Changing a minibinder against a DUF1801 protein

The binder covered a helical stretch near the C-terminus of its target, a DUF1801 domain-containing protein from Poseidonibacter lekithochrous. There, isoleucines lay among glutamates and lysines, offering both hydrophobic surface and charged partners. The site also extended onto neighbouring loops and strands.

The target sequence: MLDWIKEIAQKIDSIALDIEGVEKNYLKKHHSYEFENQVLFYLKKDDKKITLGCHKGYLLDDKFDFEYGSKYIRHLYINNENDFNEEIIKSYLEEAIICSIELNEKKKIKQEMRRA

The starting binder, 93 residues long: DDDDDDDDESAAERLARRRRRRGGGPSGRLRRLRRFARYTLVIIIRTRKRLANSNNLSDDEIILDRILLRRMIPAYLLYVRLVRRVAAAQHHH

In silico complex, binder last:
């Protein structure tokens, strides 16, 4: 594994864990980072790149230029040291949290509307 | 496919230590409160903007966004009050 991959992955780990309420799940194969017991994203390292997989990435399609996606998950790739931008990563992580808070509150409202 | 193999046992130990310290300190509490105040405000601004362009919303979406505002505004004001109280305590001896 290239030295810059290890260094940048440590920076992303530090950025994520500096956000209050974000917790790392150690029981999975990948570093998964959770907010309010829901997975926000995972960090995958290989010998050539870093992959940041956003579990609710579909909520962010209008704000970030993702390279790969499934129904809900979106990927950002860091293919070399110059692709890393700390402010973009912070913005991505914070936006994922904001969208999660809004979605969770909307779910609560919908559930209460059904009971009424 | 959203998972692959990884090695991170030393990070697990660091995370547990870090989680304990950041959650308990007065500066960590102030940072958390300021952060959530900001997040709540963003949700309010976006929801007001959607309602201002409500021609693009269904009747159900309008009702949902109005209720969301009724919840988010008091939450924001509470976070602002708590930030002020905690900040004052940090400048007091």
């Amino acid at each position: 594994m290239l030295d810059w991959i290890k260094e940048i992955a440590q920076k992303i780990d530090s950025i994520a864990l500096d956000i209050e309420g974000v917790e790392k799940n150690y029981l999975k194969k990948h570093h998964s980072y959770e907010f309010e017991n829901q997975v926000l994203f995972y960090l995958k390292k290989d010998d050539k790149k870093i992959t940041l997989g956003c579990h609710k990435g579909y909520l962010l399609d209008d704000k970030f230029d993702f390279e790969y996606g499934s129904k809900y998950i979106r990927h950002l790739y860091i293919n070399n040291e110059n692709d890393f931008n700390e402010e973009i990563i912070k913005s991505y992580l914070e936006e994922a949290i904001i969208c999660s808070i809004e979605l969770n509150e909307k779910k609560k409202i919908k559930q209460e509307m059904r009971r009424a | 496919d959203d998972d692959d193999d990884d090695d991170d046992e030393s990070a697990a130990e660091r995370l547990a230590r870090r989680r304990r310290r950041r959650g308990g300190g007065p500066s960590g509490r102030l940072r958390r409160l300021r952060r959530f105040a900001r997040y709540t405000l963003v949700i309010i601004i976006r929801t007001r903007k959607r309602l201002a362009n409500s021609n693009n919303l269904s009747d159900d979406e309008i009702i949902l966004d109005r209720i969301l505002l009724r919840r988010m505004i008091p939450a924001y004001l509470l976070y602002v009050r708590l930030v002020r109280r905690v900040a004052a305590a940090q400048h007091h001896h």

Nothing was tested at the bench, so all structures and effects on binding described here are a model's predictions.

The binder met the target mainly through its second and third helices. Each mutant was built from and compared with the template, meaning the best design so far, and its changes were carried forward only if it outranked that template. All changes were made in the binder.

The first mutant combined D3N and R71F. D3, in the acidic N-terminal tail, had grazed target Y42, while R71, in the third helix, had formed salt bridges with target E105 and E112 and rested against target I109. The mutant ranked far worse than the template. The model could not place it with confidence, plausibly because phenylalanine offers hydrophobic bulk but no charge to pair with glutamates.

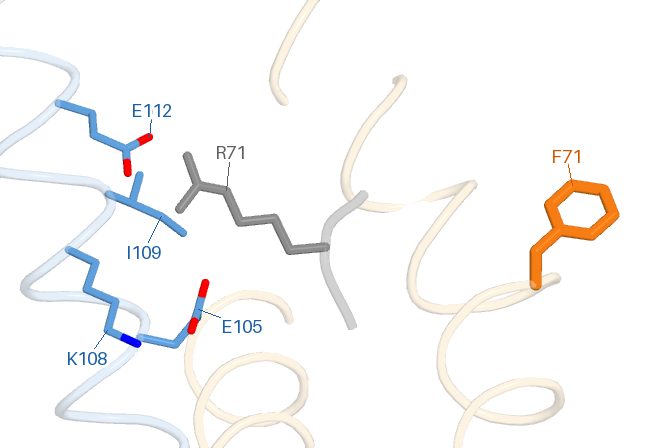
R71F laid onto the template's pose near target E105, I109 and E112, with the old side chain gray, the new one orange and target residues blue. In every panel, a dashed line is a polar contact in that particular model; the text counts only contacts that most of the models share.

Next came D2R, R38Y and I43Y. D2 had made a backbone hydrogen bond to target Y42. In the second helix, R38 had paired with target E94, and I43 had nestled against target I98, I101 and E102. This mutant scored far below the template and had no reliable pose. Losing a charge pair or crowding the isoleucine patch with a ring could each have been responsible.

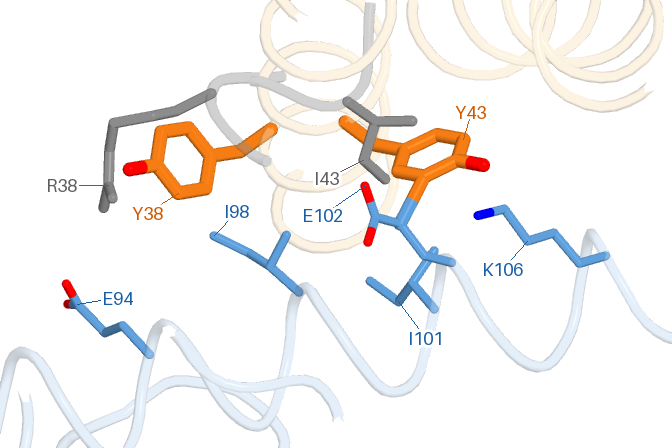
I43Y and R38Y with target E94, I98, I101 and E102.

D2E and R31K both preserved charge, one at the tail's hydrogen bond to target Y42 and the other at a second-helix salt bridge to target D18. The ranking was essentially unchanged. In a shifted pose, E2 found no lasting partner and binder R35 lost its bridge to target E94, but K31 still paired with target D18. Those two lost contacts appeared dispensable.

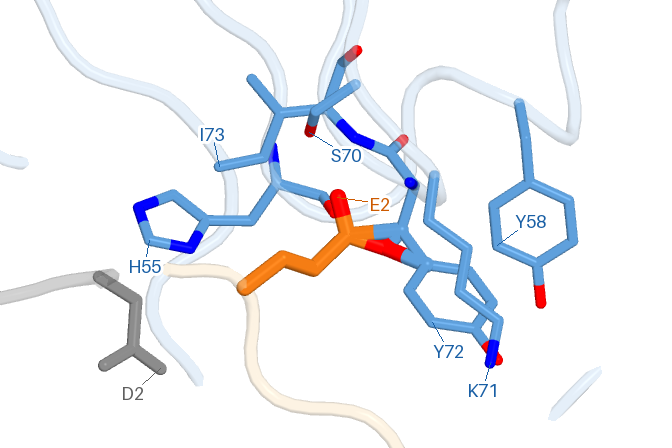
D2E, with the old binder laid onto the new pose, near target S70, K71 and Y72.

Another mutant joined D3S and D5S to R46E. The aspartates had only brushed target Y42 and H30, respectively, whereas R46, in the second helix, had bridged to target E95 while lying near the like-charged target K63. By the model, it was much less likely to bind. No trustworthy pose emerged. The charge reversal was the likeliest cause, since repulsion from target E95 could outweigh any attraction to target K63.

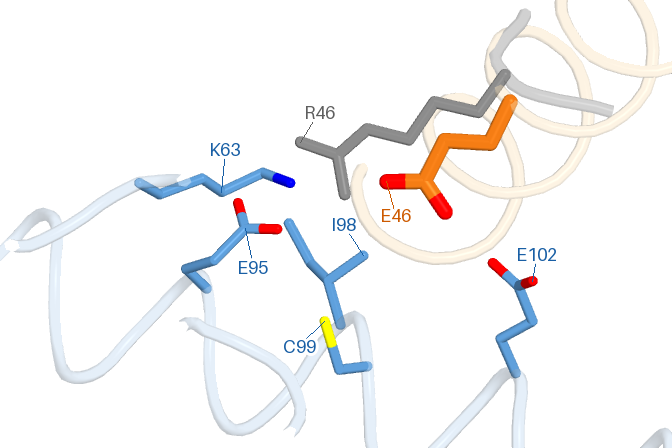
R46E laid onto the template's pose among target K63, E95, I98 and E102.

D8E lengthened a tail residue with no regular target contact, and R71I replaced the arginine that spanned target E105, I109 and E112. The pair ranked far lower, with no dependable placement on the target. Because the tail change was so mild, suspicion fell on position 71, where isoleucine could not supply either salt bridge.

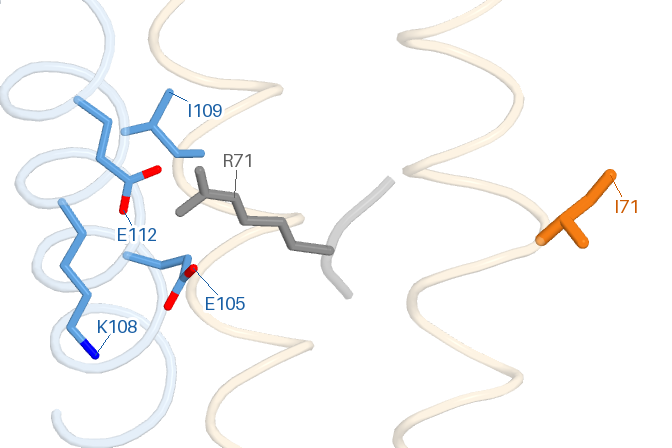
R71I laid onto the template's pose beside target E105, I109 and E112.

D5K, R50Y and L64Y were tried together. D5 had skimmed target H30; R50, in the second helix, had paired with target E102 close to target K106; and L64, in the third, had lain against target K106, I109 and K110. The combination was predicted to impair binding severely.

The pose shifted, leaving K5 and Y50 without stable contacts and Y64 against target I109, K110 and M113. Binder L68 lost touch with target E102, and binder R35 with target E94. Releasing target E102 from both a salt bridge and a packing contact may have weakened the middle of the interface.

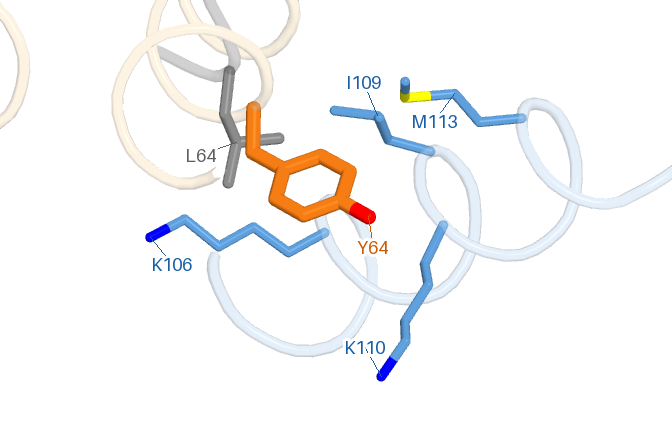
L64Y with target K106, I109, K110 and M113.

The following mutant carried D2L, I43H and L64M. These altered the tail's hydrogen bond to target Y42, the packing against target I98, I101 and E102, and the packing against target K106, I109 and K110. It scored well below the template, by a large margin, and its pose was uncertain. A polar histidine probably suited the isoleucine patch poorly, although the other changes could have contributed.

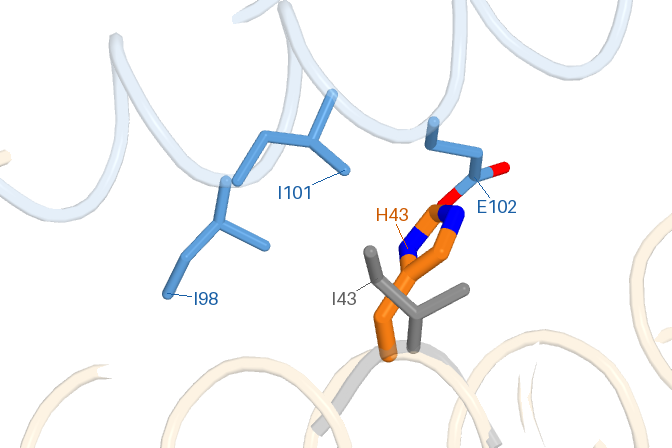
I43H laid onto the template's pose against target I98, I101 and E102.

R50Y returned, again replacing the partner of target E102, this time with D7E at a tail position that had no persistent contact. The mutant ranked much worse and could not be docked convincingly. With so conservative a companion, the result suggested that the positive charge at position 50 was valuable despite the nearby target K106.

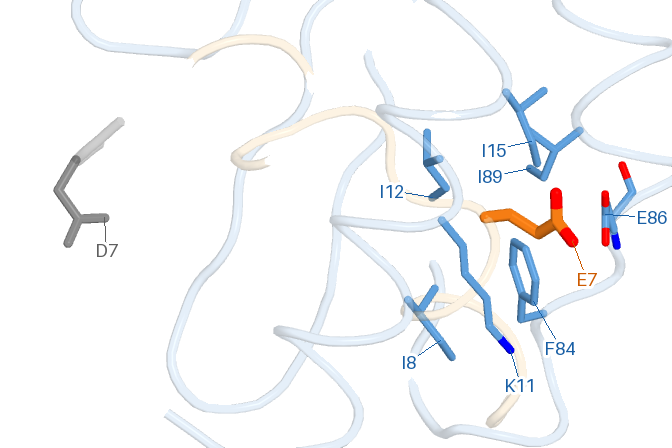
D7E laid onto the template's pose near target K11, I12, I15 and F84.

D4E in the tail and L15V in the first helix changed residues with no consistent hold on the target, while R71V replaced the partner of target E105 and E112. This design was far less likely to bind, by the model. It adopted a different pose in which none of the three new residues made steady contact, as might be expected if R71 had anchored the original arrangement.

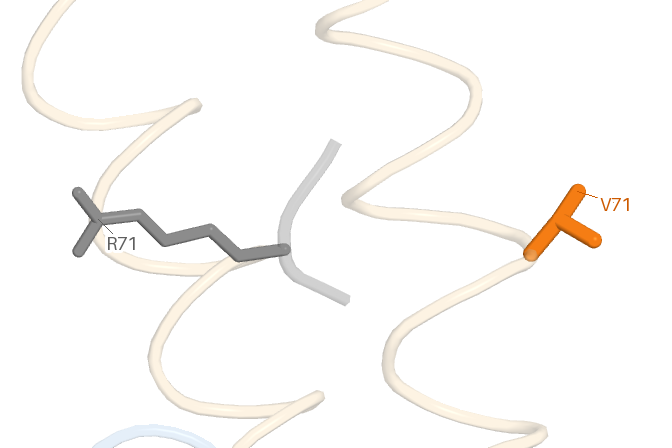
R71V, with the old binder laid onto the new pose and no target residue near enough to draw.

D8P altered a tail residue that lacked a lasting contact, and R71A cut the side chain reaching target E105, I109 and E112 back to a methyl group. The mutant ranked far lower, without a credible pose. Large and small hydrophobic residues at position 71 had now fared alike, pointing to the lost charge and reach, although none had been tested alone.

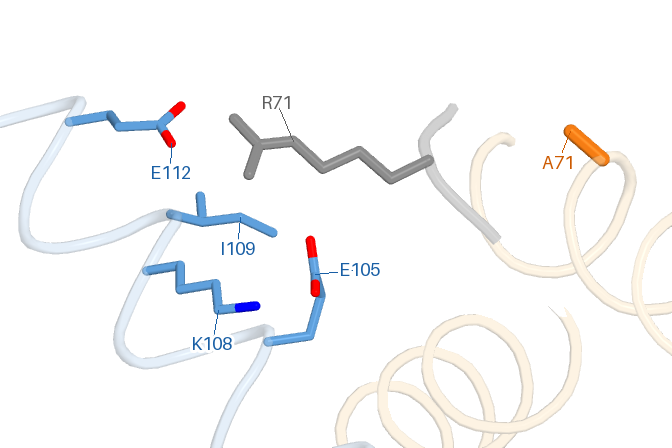
R71A laid onto the template's pose near target E105, I109 and E112.

G28N and R31Y lay early in the second helix, where G28 had just touched target E20 and R31 had bridged to target D18. The mutant scored about level with the template. After a shift in pose, N28 had no regular partner and Y31 only grazed target D18 and K90. The bridge to target D18 therefore seemed optional.

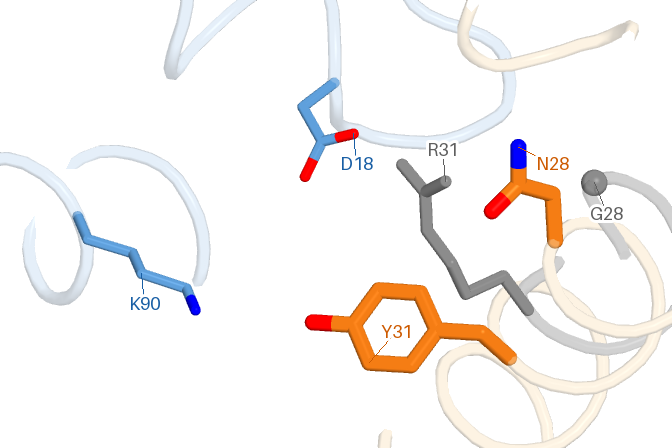
R31Y and G28N with target D18 and K90.

G24T changed a loop residue that made no steady contact. It came with Y39N in the second helix, where the tyrosine had hydrogen-bonded to target E94 and packed against it and target I97, I98 and I101. The mutant ranked better and became the template, so both changes were carried forward.

T24 still had no stable partner, N39 packed only against target I98, and the shifted pose cost binder R35 its bridges to target D18 and E94. These contacts did not explain the gain. A smaller residue at 39 may have let the helix settle differently, or threonine may have restrained the loop.

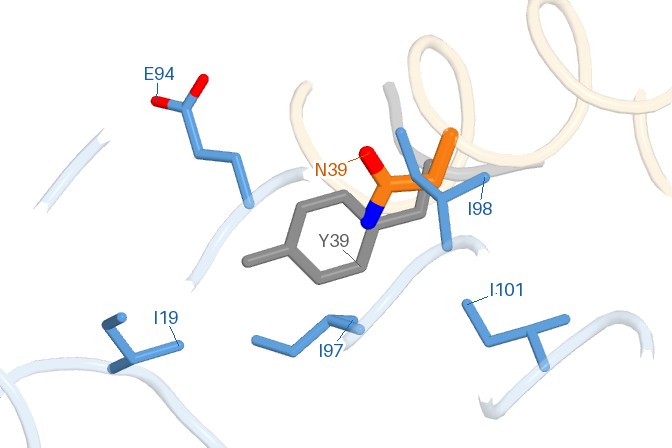
Y39N with target I19, E94, I97, I98 and I101.

On this template came R35F, R46N and M72N. R35 had by now only brushed target I19 and E20, R46 had kept its bridge to target E95, and M72, in the third helix, had leaned on target E105. Together they were predicted to impair binding greatly, and no convincing pose was found. As with R46E, losing the partner of target E95 was a plausible cause, though the other changes also altered interface residues.

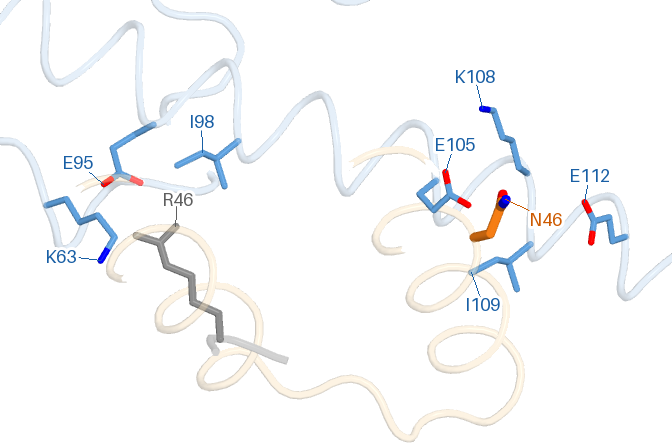
R46N laid onto the template's pose, with target K63, E95 and I98 among the residues drawn.

R32Y, R35M and V42I all fell in the second helix. R32 had packed against and formed a salt bridge with target E20, R35 had lightly touched target I19 and E20, and V42 had rested on target I98. This mutant scored above the template and replaced it, keeping all three changes.

In the shifted pose, Y32 lay against target E20 and G21 and hydrogen-bonded to target E36, M35 packed against target F35, and I42 stayed on target I98. Binder F36 also gained contact with target F35, while binder R31 paired with target E20 and binder D3 with target K29. Better hydrophobic cover around target F35 may have helped, but no change could be credited individually.

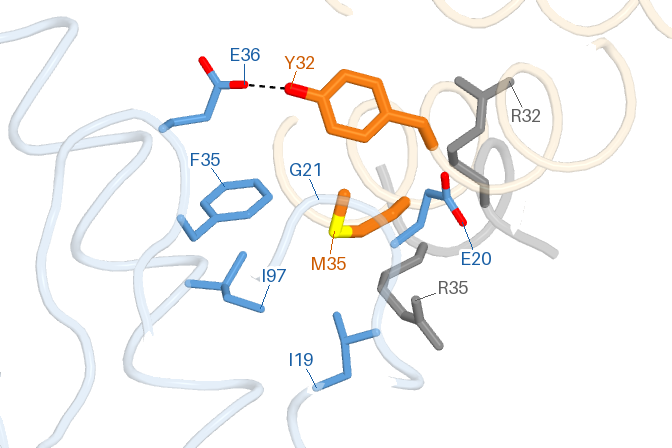
R32Y and R35M with target E20, G21, F35 and E36.

F36M, I42T and I43L followed in the same helix. F36 had touched target F35, E36 and I101; I42 had touched target I98; and I43 had touched target I98, I101 and E102. The mutant ranked far worse, and the model was unsure where it belonged. Removing a ring, adding a hydroxyl and moving a branch point probably spoiled a close hydrophobic fit between them.

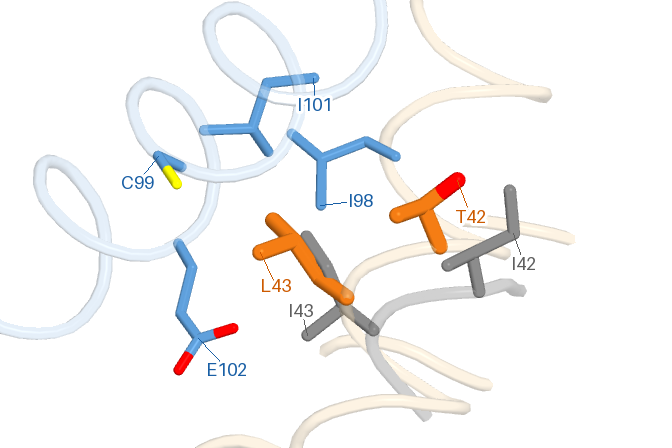
I43L and I42T laid onto the template's pose beside target I98, I101 and E102.

D5K and D8M changed tail residues without regular contacts, and R22N replaced a loop arginine that had grazed target E20. The mutant ranked neither appreciably higher nor lower. None of the new residues engaged the target steadily; binder L68 gained contact with target K106, and binder D3 lost its bridge to target K29. These positions appeared tolerant, making D5K an unlikely cause of the earlier drop with R50Y and L64Y.

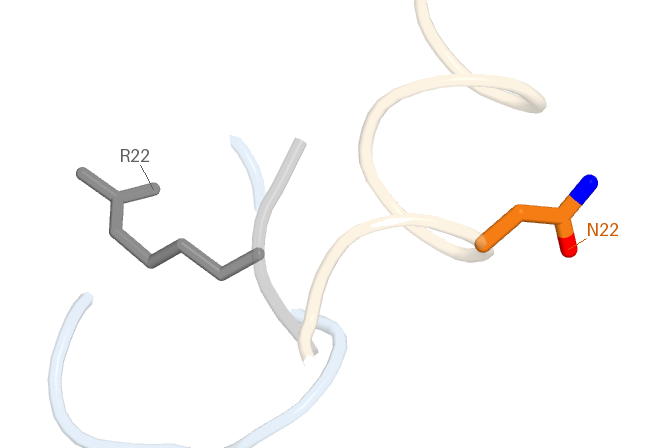
R22N, with the old binder laid onto the new pose and no target residue within drawing range.

D8P was then paired with D60E in the third helix, both at positions with no persistent target contact. By the model, binding was about as likely as before. Both new residues remained unengaged as the pose shifted, with binder R31 packing against target E20 and binder D3 parting from target K29. This tolerance of D8P, though on a later template, strengthened the case against R71A.

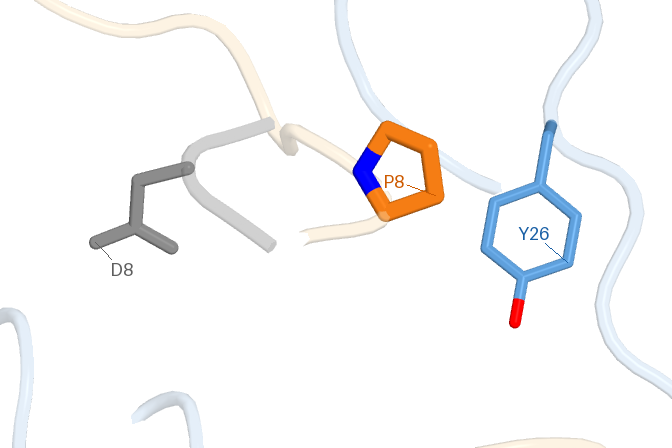
D8P, with the old binder laid onto the new pose, near target Y26.

L15M changed a first-helix residue with no lasting contact, and I67L a third-helix residue that had rested on target I109. The mutant scored much the same as the template. M15 stayed unengaged and L67 kept the contact, suggesting that either branched side chain served there. Binder R71 moved against the like-charged target K108, binder L68 left target E105, and the bridge from binder D3 to target K29 again disappeared.

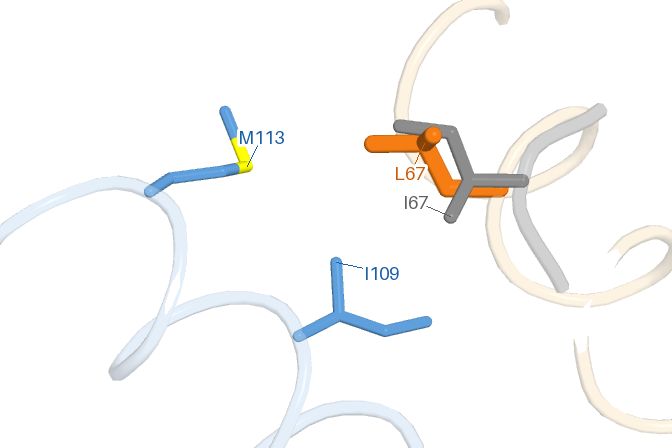
I67L with target I109 and M113.

The best design overall carried G24T, R32Y, R35M, Y39N and V42I. It ranked better than the starting binder, and its interface was predicted with confidence.

Its sequence: DDDDDDDDESAAERLARRRRRRGTGPSGRLRYLRMFARNTLIIIIRTRKRLANSNNLSDDEIILDRILLRRMIPAYLLYVRLVRRVAAAQHHH

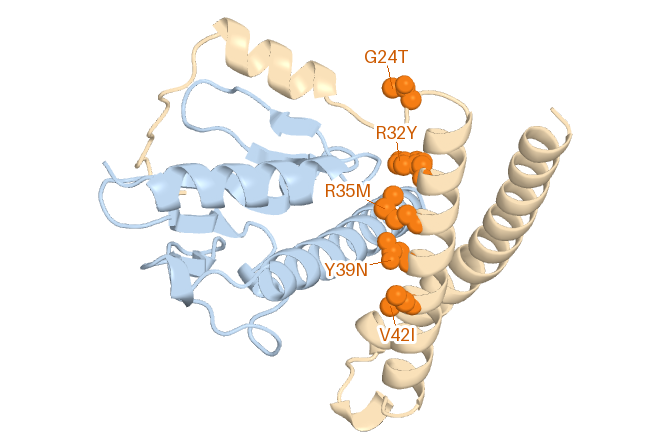
The final complex, with the target pale blue, the binder pale orange and side chains that differ from the start shown as orange spheres.

For this target, the predictions favored a hydrophobic core supported by positive charges. Binder F36, I42 and I43 covered the patch around target I98 and I101, with the small N39 alongside, while binder Y32 and M35 extended the interface toward target E20, F35 and E36. Binder L64, L68 and an isoleucine or leucine at 67 covered target I109, and binder D65 paired with target K106. The favored charges were binder R46 facing target E95, R50 facing target E102, and R71 spanning target E105 and E112.

The changes to avoid, by these predictions, were neutral or acidic replacements for those three arginines and combinations that reshaped the packing at binder position 43 or 64, although every such lesson came from mutants with several changes. The tail and binder position 31 were more forgiving. Extra contacts were not in themselves favored: what seemed to count was a close hydrophobic fit and a positive partner for the glutamates along the target's helix.